Scientist: How can a small helical binder cover a surface that mixes nonpolar side chains, positive charges and exposed backbone? Burying the first is helpful, but the others need partners to replace the water they lose. Our target is the ribonuclease P/MRP 14 subunit from Percomorphaceae.

The target sequence is: MKPADQKDESPVYQRVVLKNASPYHYMKVCLVLENESTRLSAVELKQFIITGLKSLYGEVGAALNFDVLKYDADTLTAFLRVYSRGLVKLWSSLTLLGSYQNQACAFRVLQVSPFLLALTGNSRELQ

The starting minibinder, 68 residues forming two helices, is: SSRREIRRLRRQKRRIVRKIVKVEAEEEQARANADRHGGDEEEEDEYEEELIELMEMLTEIQERLFSQ

Backbone model:
């Protein structure tokens, strides 16, 4: 079904995102845990992300302002907002986080955009 | 063999992330110096382009890890 269409399943974000003059960028992310029964509150999710920022960037990272705009605790899917100059710090920290409470995990970055509405649409249509 | 590929990808990921951190620190220092002496827009574009390239590499590695 997909051999000829594998290019359409390429990275879910666009190079132009980093060059946009927009003051904010938005990320749609999903936390995937080894134990699928594990749940986090929005506060626990944010604190977990902050630990990754601090681990990678020190107190500068821990002080990075970002917001959890929407969070579905059943799917562990979150919409994040961050100042554009902090996007790379947030994004790189998310990719490196690999353990939550001694269980293996990974964040999957589903979409990055300077426009919030792009994230609330179908992410497959945007990628 | 799949476990070896996963370990290789994870090592590459960590290396790229460390480079991203270094480039971010260099950009921040260069921006602070430019604020005191007037900005150099070409220099900031060079840092931004390098970060874009590194983030594209990181993204590809992460997608390959998810496909394992």

Colleague: All structures and binding effects here are computed estimates, untested by experiment. Each variant is built on the best design so far, the template, and compared with it.

Scientist: What happens with K13→E in the binder's first helix, plus E48→D, Q62→N and E63→K in its second?

Colleague: The predicted effect is strongly negative. In the template, K13 and Q62 hydrogen-bond to the target backbone at T95 and F107, respectively, and E63 forms a salt bridge with target R108. A lysine at 63 could repel that arginine, and the shorter asparagine might not reach its partner. The variant cannot be placed reliably, however, so these are inferences.

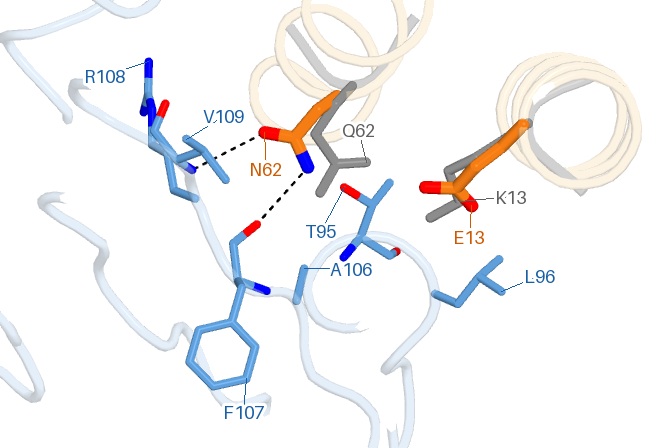
Q62→N and K13→E near target T95, F107 and R108, with old side chains gray, new ones orange and target residues blue. The close-ups each come from a single predicted structure, whose polar contacts are dashed; the text goes by what most predictions agree on, which may be fewer bonds.

Scientist: And I20→V with M55→L, one on each helix?

Colleague: That pair is computed to be favorable and becomes the template. L55 keeps methionine's contacts with target V88 and W91 and adds S92, from which the smaller V20 largely withdraws. Binder T59 also gains a hydrogen bond to target W91. Branched leucine may fit this patch better, though the two changes cannot be credited separately.

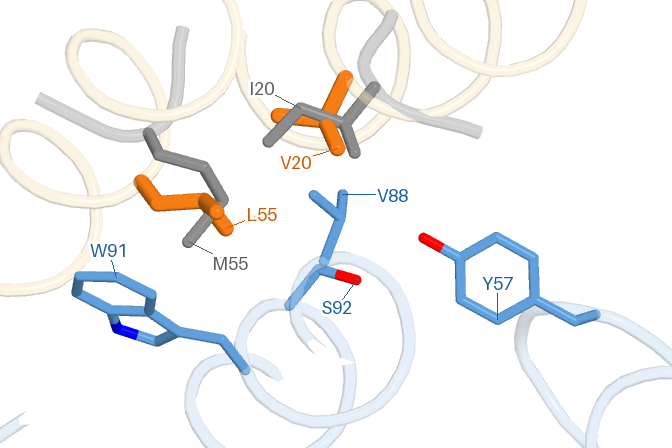
M55→L and I20→V beside target Y57, V88, W91 and S92.

Scientist: What about E24→N, D45→R, E56→R and Q62→R?

Colleague: Together they are computed to be highly unfavorable. Neutral N24 loses the salt bridge to target K89, and the binder shifts, giving up first-helix contacts with target L56 and Y57. R62 does find the target backbone at C105. So much added positive charge may suit this basic site poorly, but no single change is isolated.

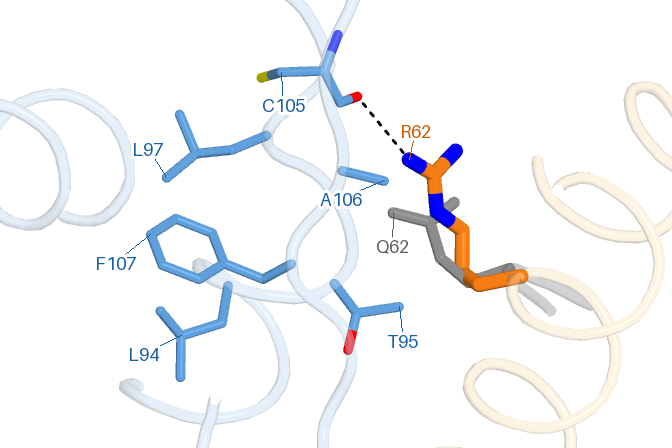
Q62→R among target T95, L97, C105 and A106.

Scientist: How do K13→R and L58→I fare?

Colleague: Their predicted effect is very negative. R13 rests against target L96 instead of hydrogen-bonding to the T95 backbone, while I58 still touches target T95. The lost bond may matter, as may isoleucine's branching close to the helix backbone, but the contacts hardly explain so large a drop.

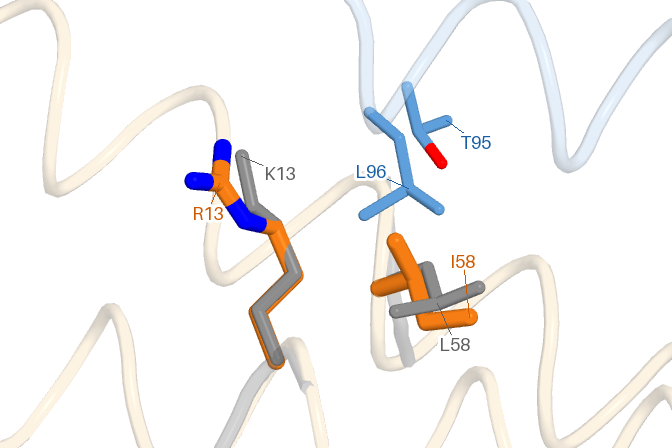
K13→R and L58→I next to target T95 and L96.

Scientist: Suppose the changes are E24→D and E63→W?

Colleague: The predicted effect is positive, and both carry forward. The shorter D24 retains the salt bridge to target K89 and the contact with V88. W63, late in the second helix, gives up a salt bridge to target R108 but lies against V32, A106 and R108 on the target's strands. A broad ring covering nonpolar surface plausibly repays the lost charge pair, although D24 may contribute too.

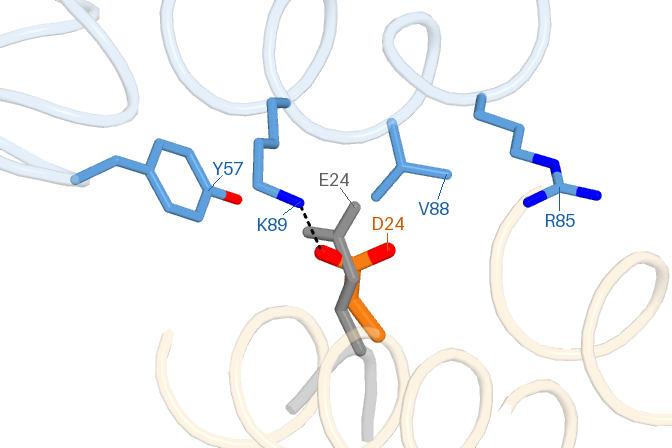
E24→D with target Y57, R85, V88 and K89.

Scientist: What comes of L58→R and E60→Q, both in the second helix?

Colleague: This variant is computed to be strongly unfavorable. R58 adds hydrogen bonds to the side chain and backbone of target T95, yet packing elsewhere on target L96, L56 and A106 is lost. Binder position 60 has no stable contact either way. Accommodating a long, charged side chain may cost more than its hydrogen bonds return.

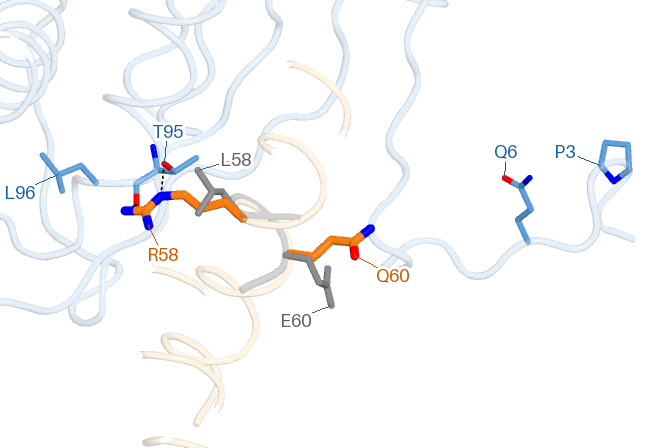
L58→R and E60→Q with target P3, Q6, T95 and L96.

Scientist: And Q12→E together with R64→E?

Colleague: The predicted effect is about neutral, so the template stays. Neither position engages the target consistently, before or after, which probably explains why the added negative charge matters little.

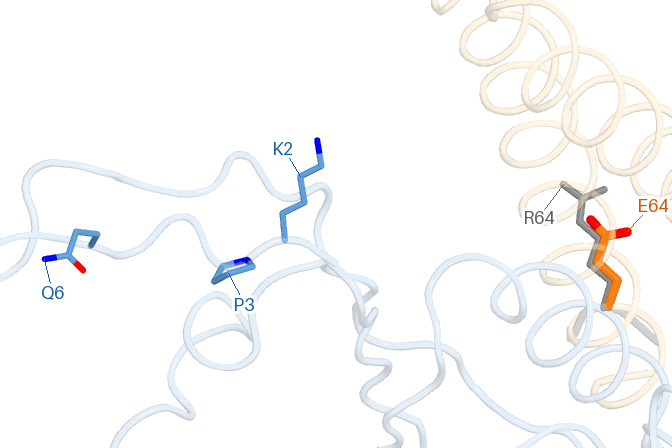
R64→E shown with target K2, P3 and Q6.

Scientist: What do V21→M and R31→D do on the first helix?

Colleague: They are computed to be unfavorable. D31 replaces a close approach of like charges with a salt bridge to target R85, which looks attractive. M21 touches target L56 and Y57 just as valine does, while binder W63 loses target A106. Perhaps the longer methionine disturbs the fit, but the contacts leave the cause unclear.

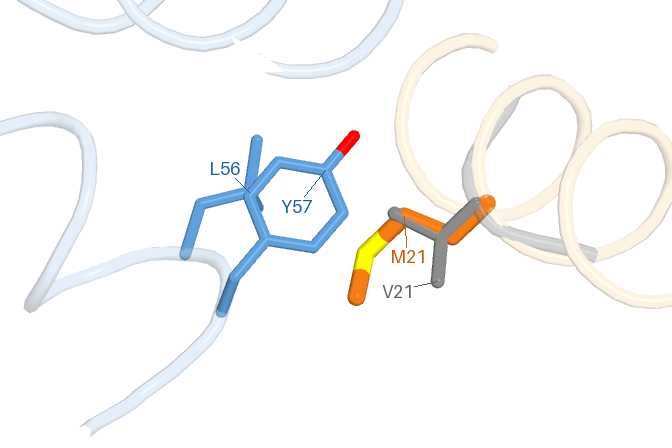
V21→M at target L56 and Y57, with the old binder laid onto the new pose.

Scientist: How about the neighboring changes M57→V and L58→F?

Colleague: Here the predicted effect is sharply negative. Binder position 57 has no lasting contact in either form. F58 spreads from target T95 onto S92 and L96, but binder Q62 loses its hydrogen bond to the target's L97 backbone, and binder K13 and F66 lose some packing. The ring may crowd the interface, and valine may weaken the helix.

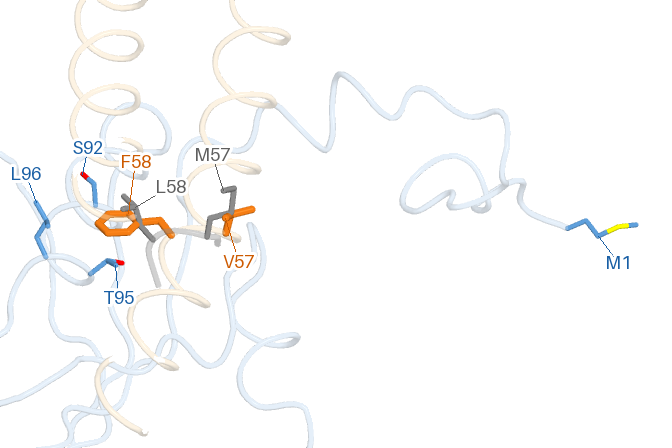
L58→F and M57→V with target S92, T95 and L96.

Scientist: What follows from E60→A and, near the binder's end, F66→N?

Colleague: The pair is computed to be very unfavorable. F66 covers a target patch formed by V32, L33, E34, A104, C105 and A106. Small, polar N66 leaves it for target R108, and the binder shifts, losing some contacts with target W91. Since position 60 remains without a steady partner, the missing ring is the likelier cause.

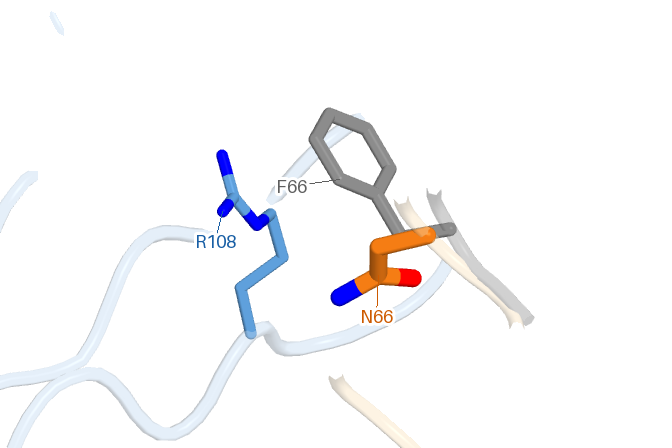
F66→N beside target R108, with the old binder superimposed on the new pose.

Scientist: Take I6→V, K13→Q, A34→G and Q62→R. What happens?

Colleague: The combination is computed to be favorable and is the new template. Q62 touches target T95 and hydrogen-bonds to the L97 backbone; R62 instead bonds to the target backbone at T95 and L96 and lies along T95, G98 and A106. Arginine's reach and hydrogen-bond donors suit exposed carbonyls. Q13 keeps the contact with target L96, while binder position 6 and loop position 34 have no steady partners. R62 is a plausible contributor, but it also appears in an earlier unfavorable variant, so context seems to matter.

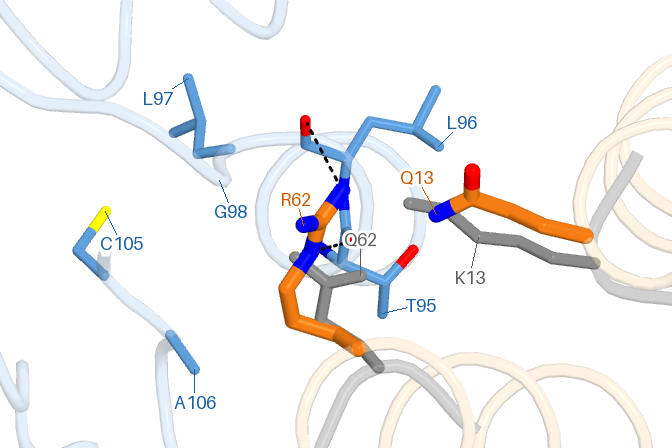
Q62→R and K13→Q around target T95, L96, G98 and A106.

Scientist: What of R31→N, E48→Q, L55→Q and R62→E?

Colleague: A large negative effect is predicted. Q48 loses a salt bridge to target K19, N31 leaves target R85, and Q55 keeps only W91 of leucine's target partners. E62 moves to the target backbone at R108 and V109 as the binder repositions. Charged glutamate cannot donate hydrogen bonds to carbonyls, and glutamine is a polar substitute for leucine, so several losses probably combine.

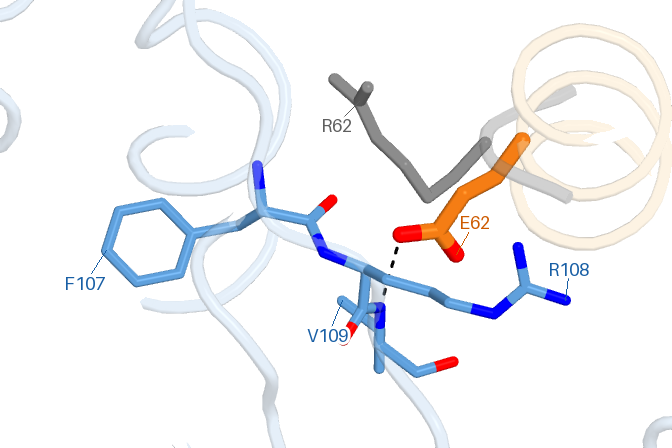
R62→E near target F107, R108 and V109, with the old binder overlaid on the new pose.

Scientist: And V17→L in the first helix with H37→S in the loop?

Colleague: The computed result is essentially unchanged, and neither is kept. L17 holds target L56 but loses L96, while binder Q13 trades its own contact there for a hydrogen bond to the target's T95 backbone. These exchanges may cancel. The loop residue has no regular target contact.

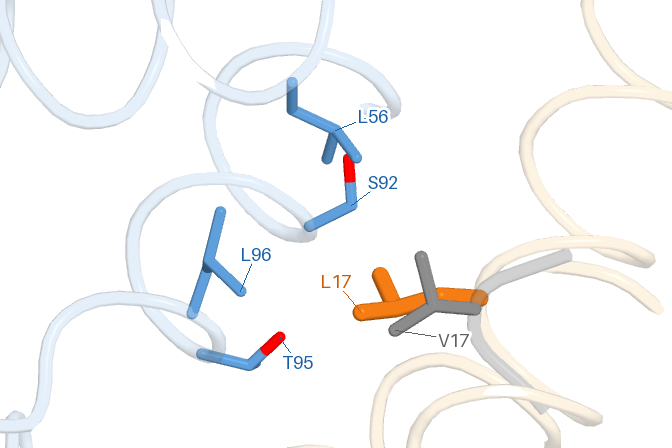
V17→L with target L56, S92, T95 and L96.

Scientist: How does a variant with Q13→F, L51→V, L55→P and L58→T compare?

Colleague: It is computed to be highly unfavorable, with no dependable bound arrangement to inspect. In the template, the three leucines together cover target V88, W91, S92 and T95, and Q13 meets target L96. Shrinking the leucines probably removes packing, and proline, lacking a backbone amide hydrogen, may disrupt the second helix.

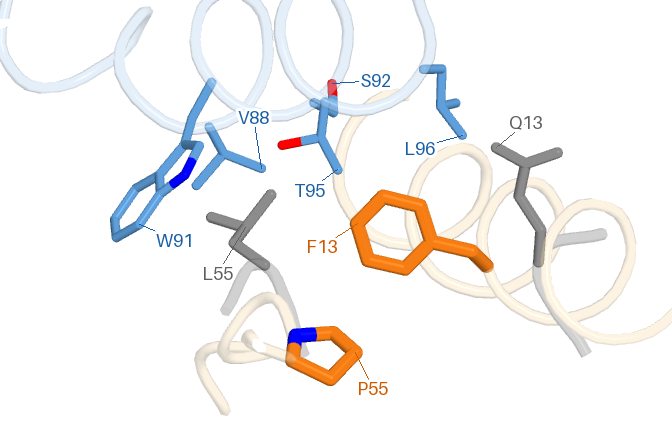
Q13→F and L55→P with target V88, W91, S92 and L96.

Scientist: What if V17→L is paired with I52→M?

Colleague: The predicted effect is roughly neutral, leaving the template as it is. L17 again keeps target L56 and loses L96. M52, on the second helix, retains target W91 and reaches L87 as well. Both positions seem to tolerate these nonpolar replacements without a clear gain.

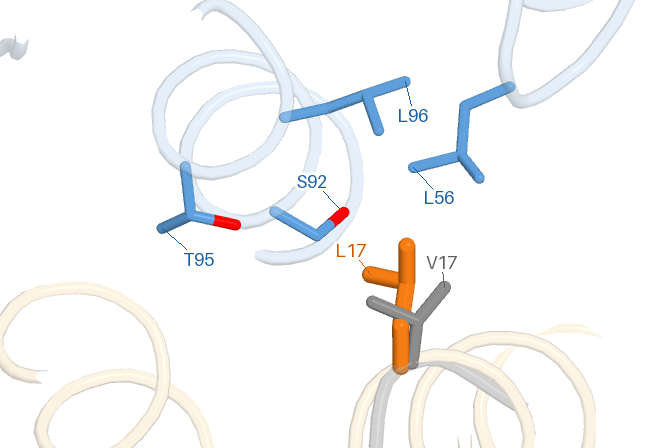
V17→L alongside target L56, S92, T95 and L96.

Scientist: What about two tyrosines, D24→Y and F66→Y?

Colleague: Their predicted effect is strongly negative. Y24 touches target Y57, V88 and K89, but has a hydrogen bond to that lysine in place of the salt bridge. Y66 retains only V32 of phenylalanine's target patch, and binder W63 loses that same valine. The added hydroxyl may be hard to accommodate there, though the lost charge at 24 could matter as much.

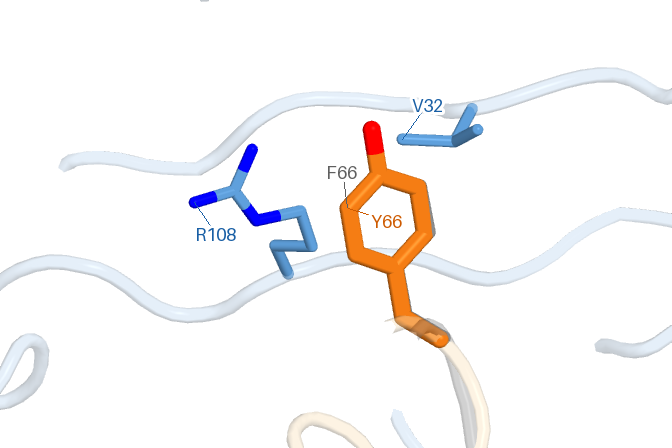
F66→Y near target V32 and R108, with the old binder laid over the new pose.

Scientist: And E41→R with R62→Y along the second helix?

Colleague: That variant is computed to be very unfavorable. Binder position 41 has no steady partner in either form. Y62 stays in arginine's neighborhood, but the hydrogen bonds move from the target backbone at T95 and L96 to L97 and G98. Packing on target L96, L56 and E34 is lost elsewhere, suggesting that the rigid ring fits at the expense of other contacts.

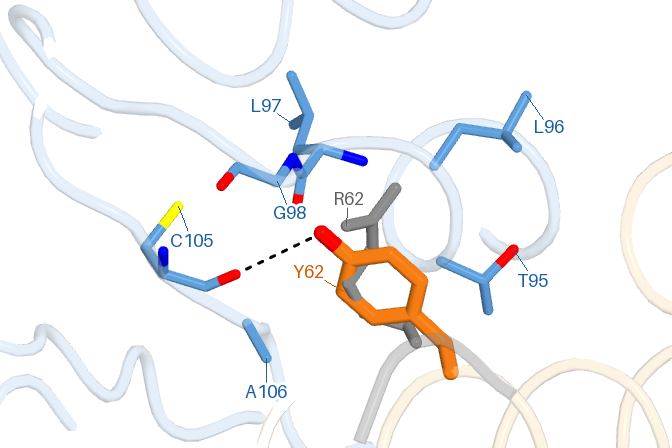
R62→Y among target T95, L96, L97, G98 and A106.

Scientist: What results from D24→L, D45→Q, L58→T and F66→L?

Colleague: The predicted effect is large and negative. L24 and Q45 give up salt bridges to target K89 and R15, and the binder shifts, losing several original first-helix contacts. T58 still touches target T95, and L66 keeps most of phenylalanine's patch. The charge pairs may help align the helices, but four simultaneous changes leave that uncertain.

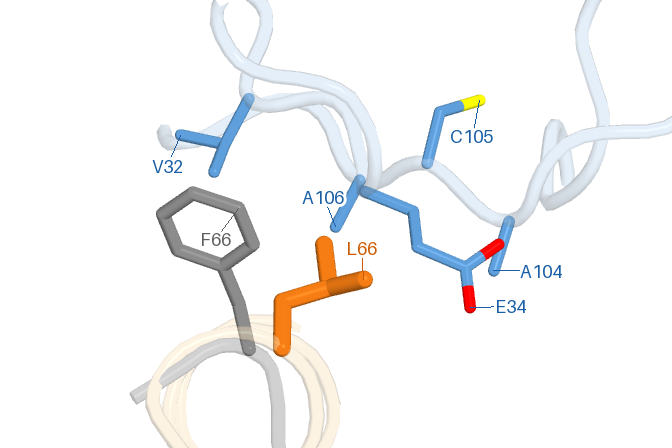
F66→L against target V32, E34, A104, C105 and A106, with the old binder overlaid on the new pose.

Scientist: Which design comes out best overall?

Colleague: The one carrying I6→V, K13→Q, I20→V, E24→D, A34→G, M55→L, Q62→R and E63→W. It is computed to be far more favorable than the start, with a confidently modeled interface.

Its sequence is: SSRREVRRLRRQQRRIVRKVVKVDAEEEQARANGDRHGGDEEEEDEYEEELIELLEMLTEIRWRLFSQ

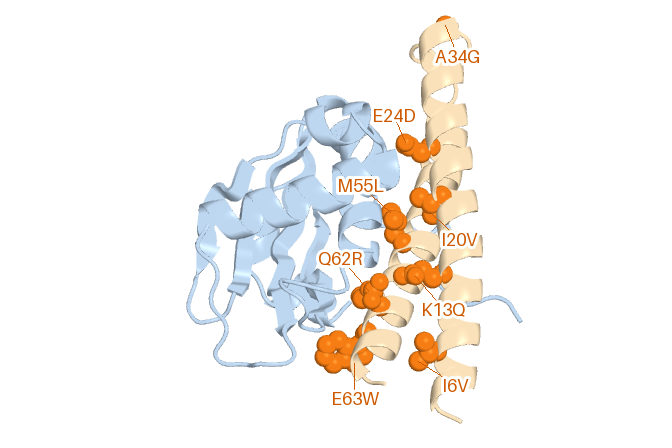
The whole final complex, with the target pale blue, the binder pale orange and side chains that differ from the start as orange spheres.

Scientist: So what does this target want from a binder?

Colleague: The predictions favor moderately sized nonpolar side chains against the target's helices. Binder V17 and V21 cover target L56, Y57 and L96, while binder L51, I52, L55 and L58 cover target V88, W91, S92 and T95. Toward the strands they favor aromatic rings, with W63 against target V32 and R108, and F66 on the target patch spanning V32 to E34 and A104 to A106.

The favored polar contacts are hydrogen bonds from R62 to the target's T95 and L96 backbone and from T59 to target W91, along with acidic residues at binder 24, 45 and 48 facing target K89, R15 and K19.

The predictions argue against removing the charge at binder 24, putting glutamine or proline at 55, replacing L58 or F66, or using glutamate or tyrosine at 62, although each warning comes from combined changes. They also discourage adding a hydrogen bond or salt bridge when the surrounding packing is lost in exchange.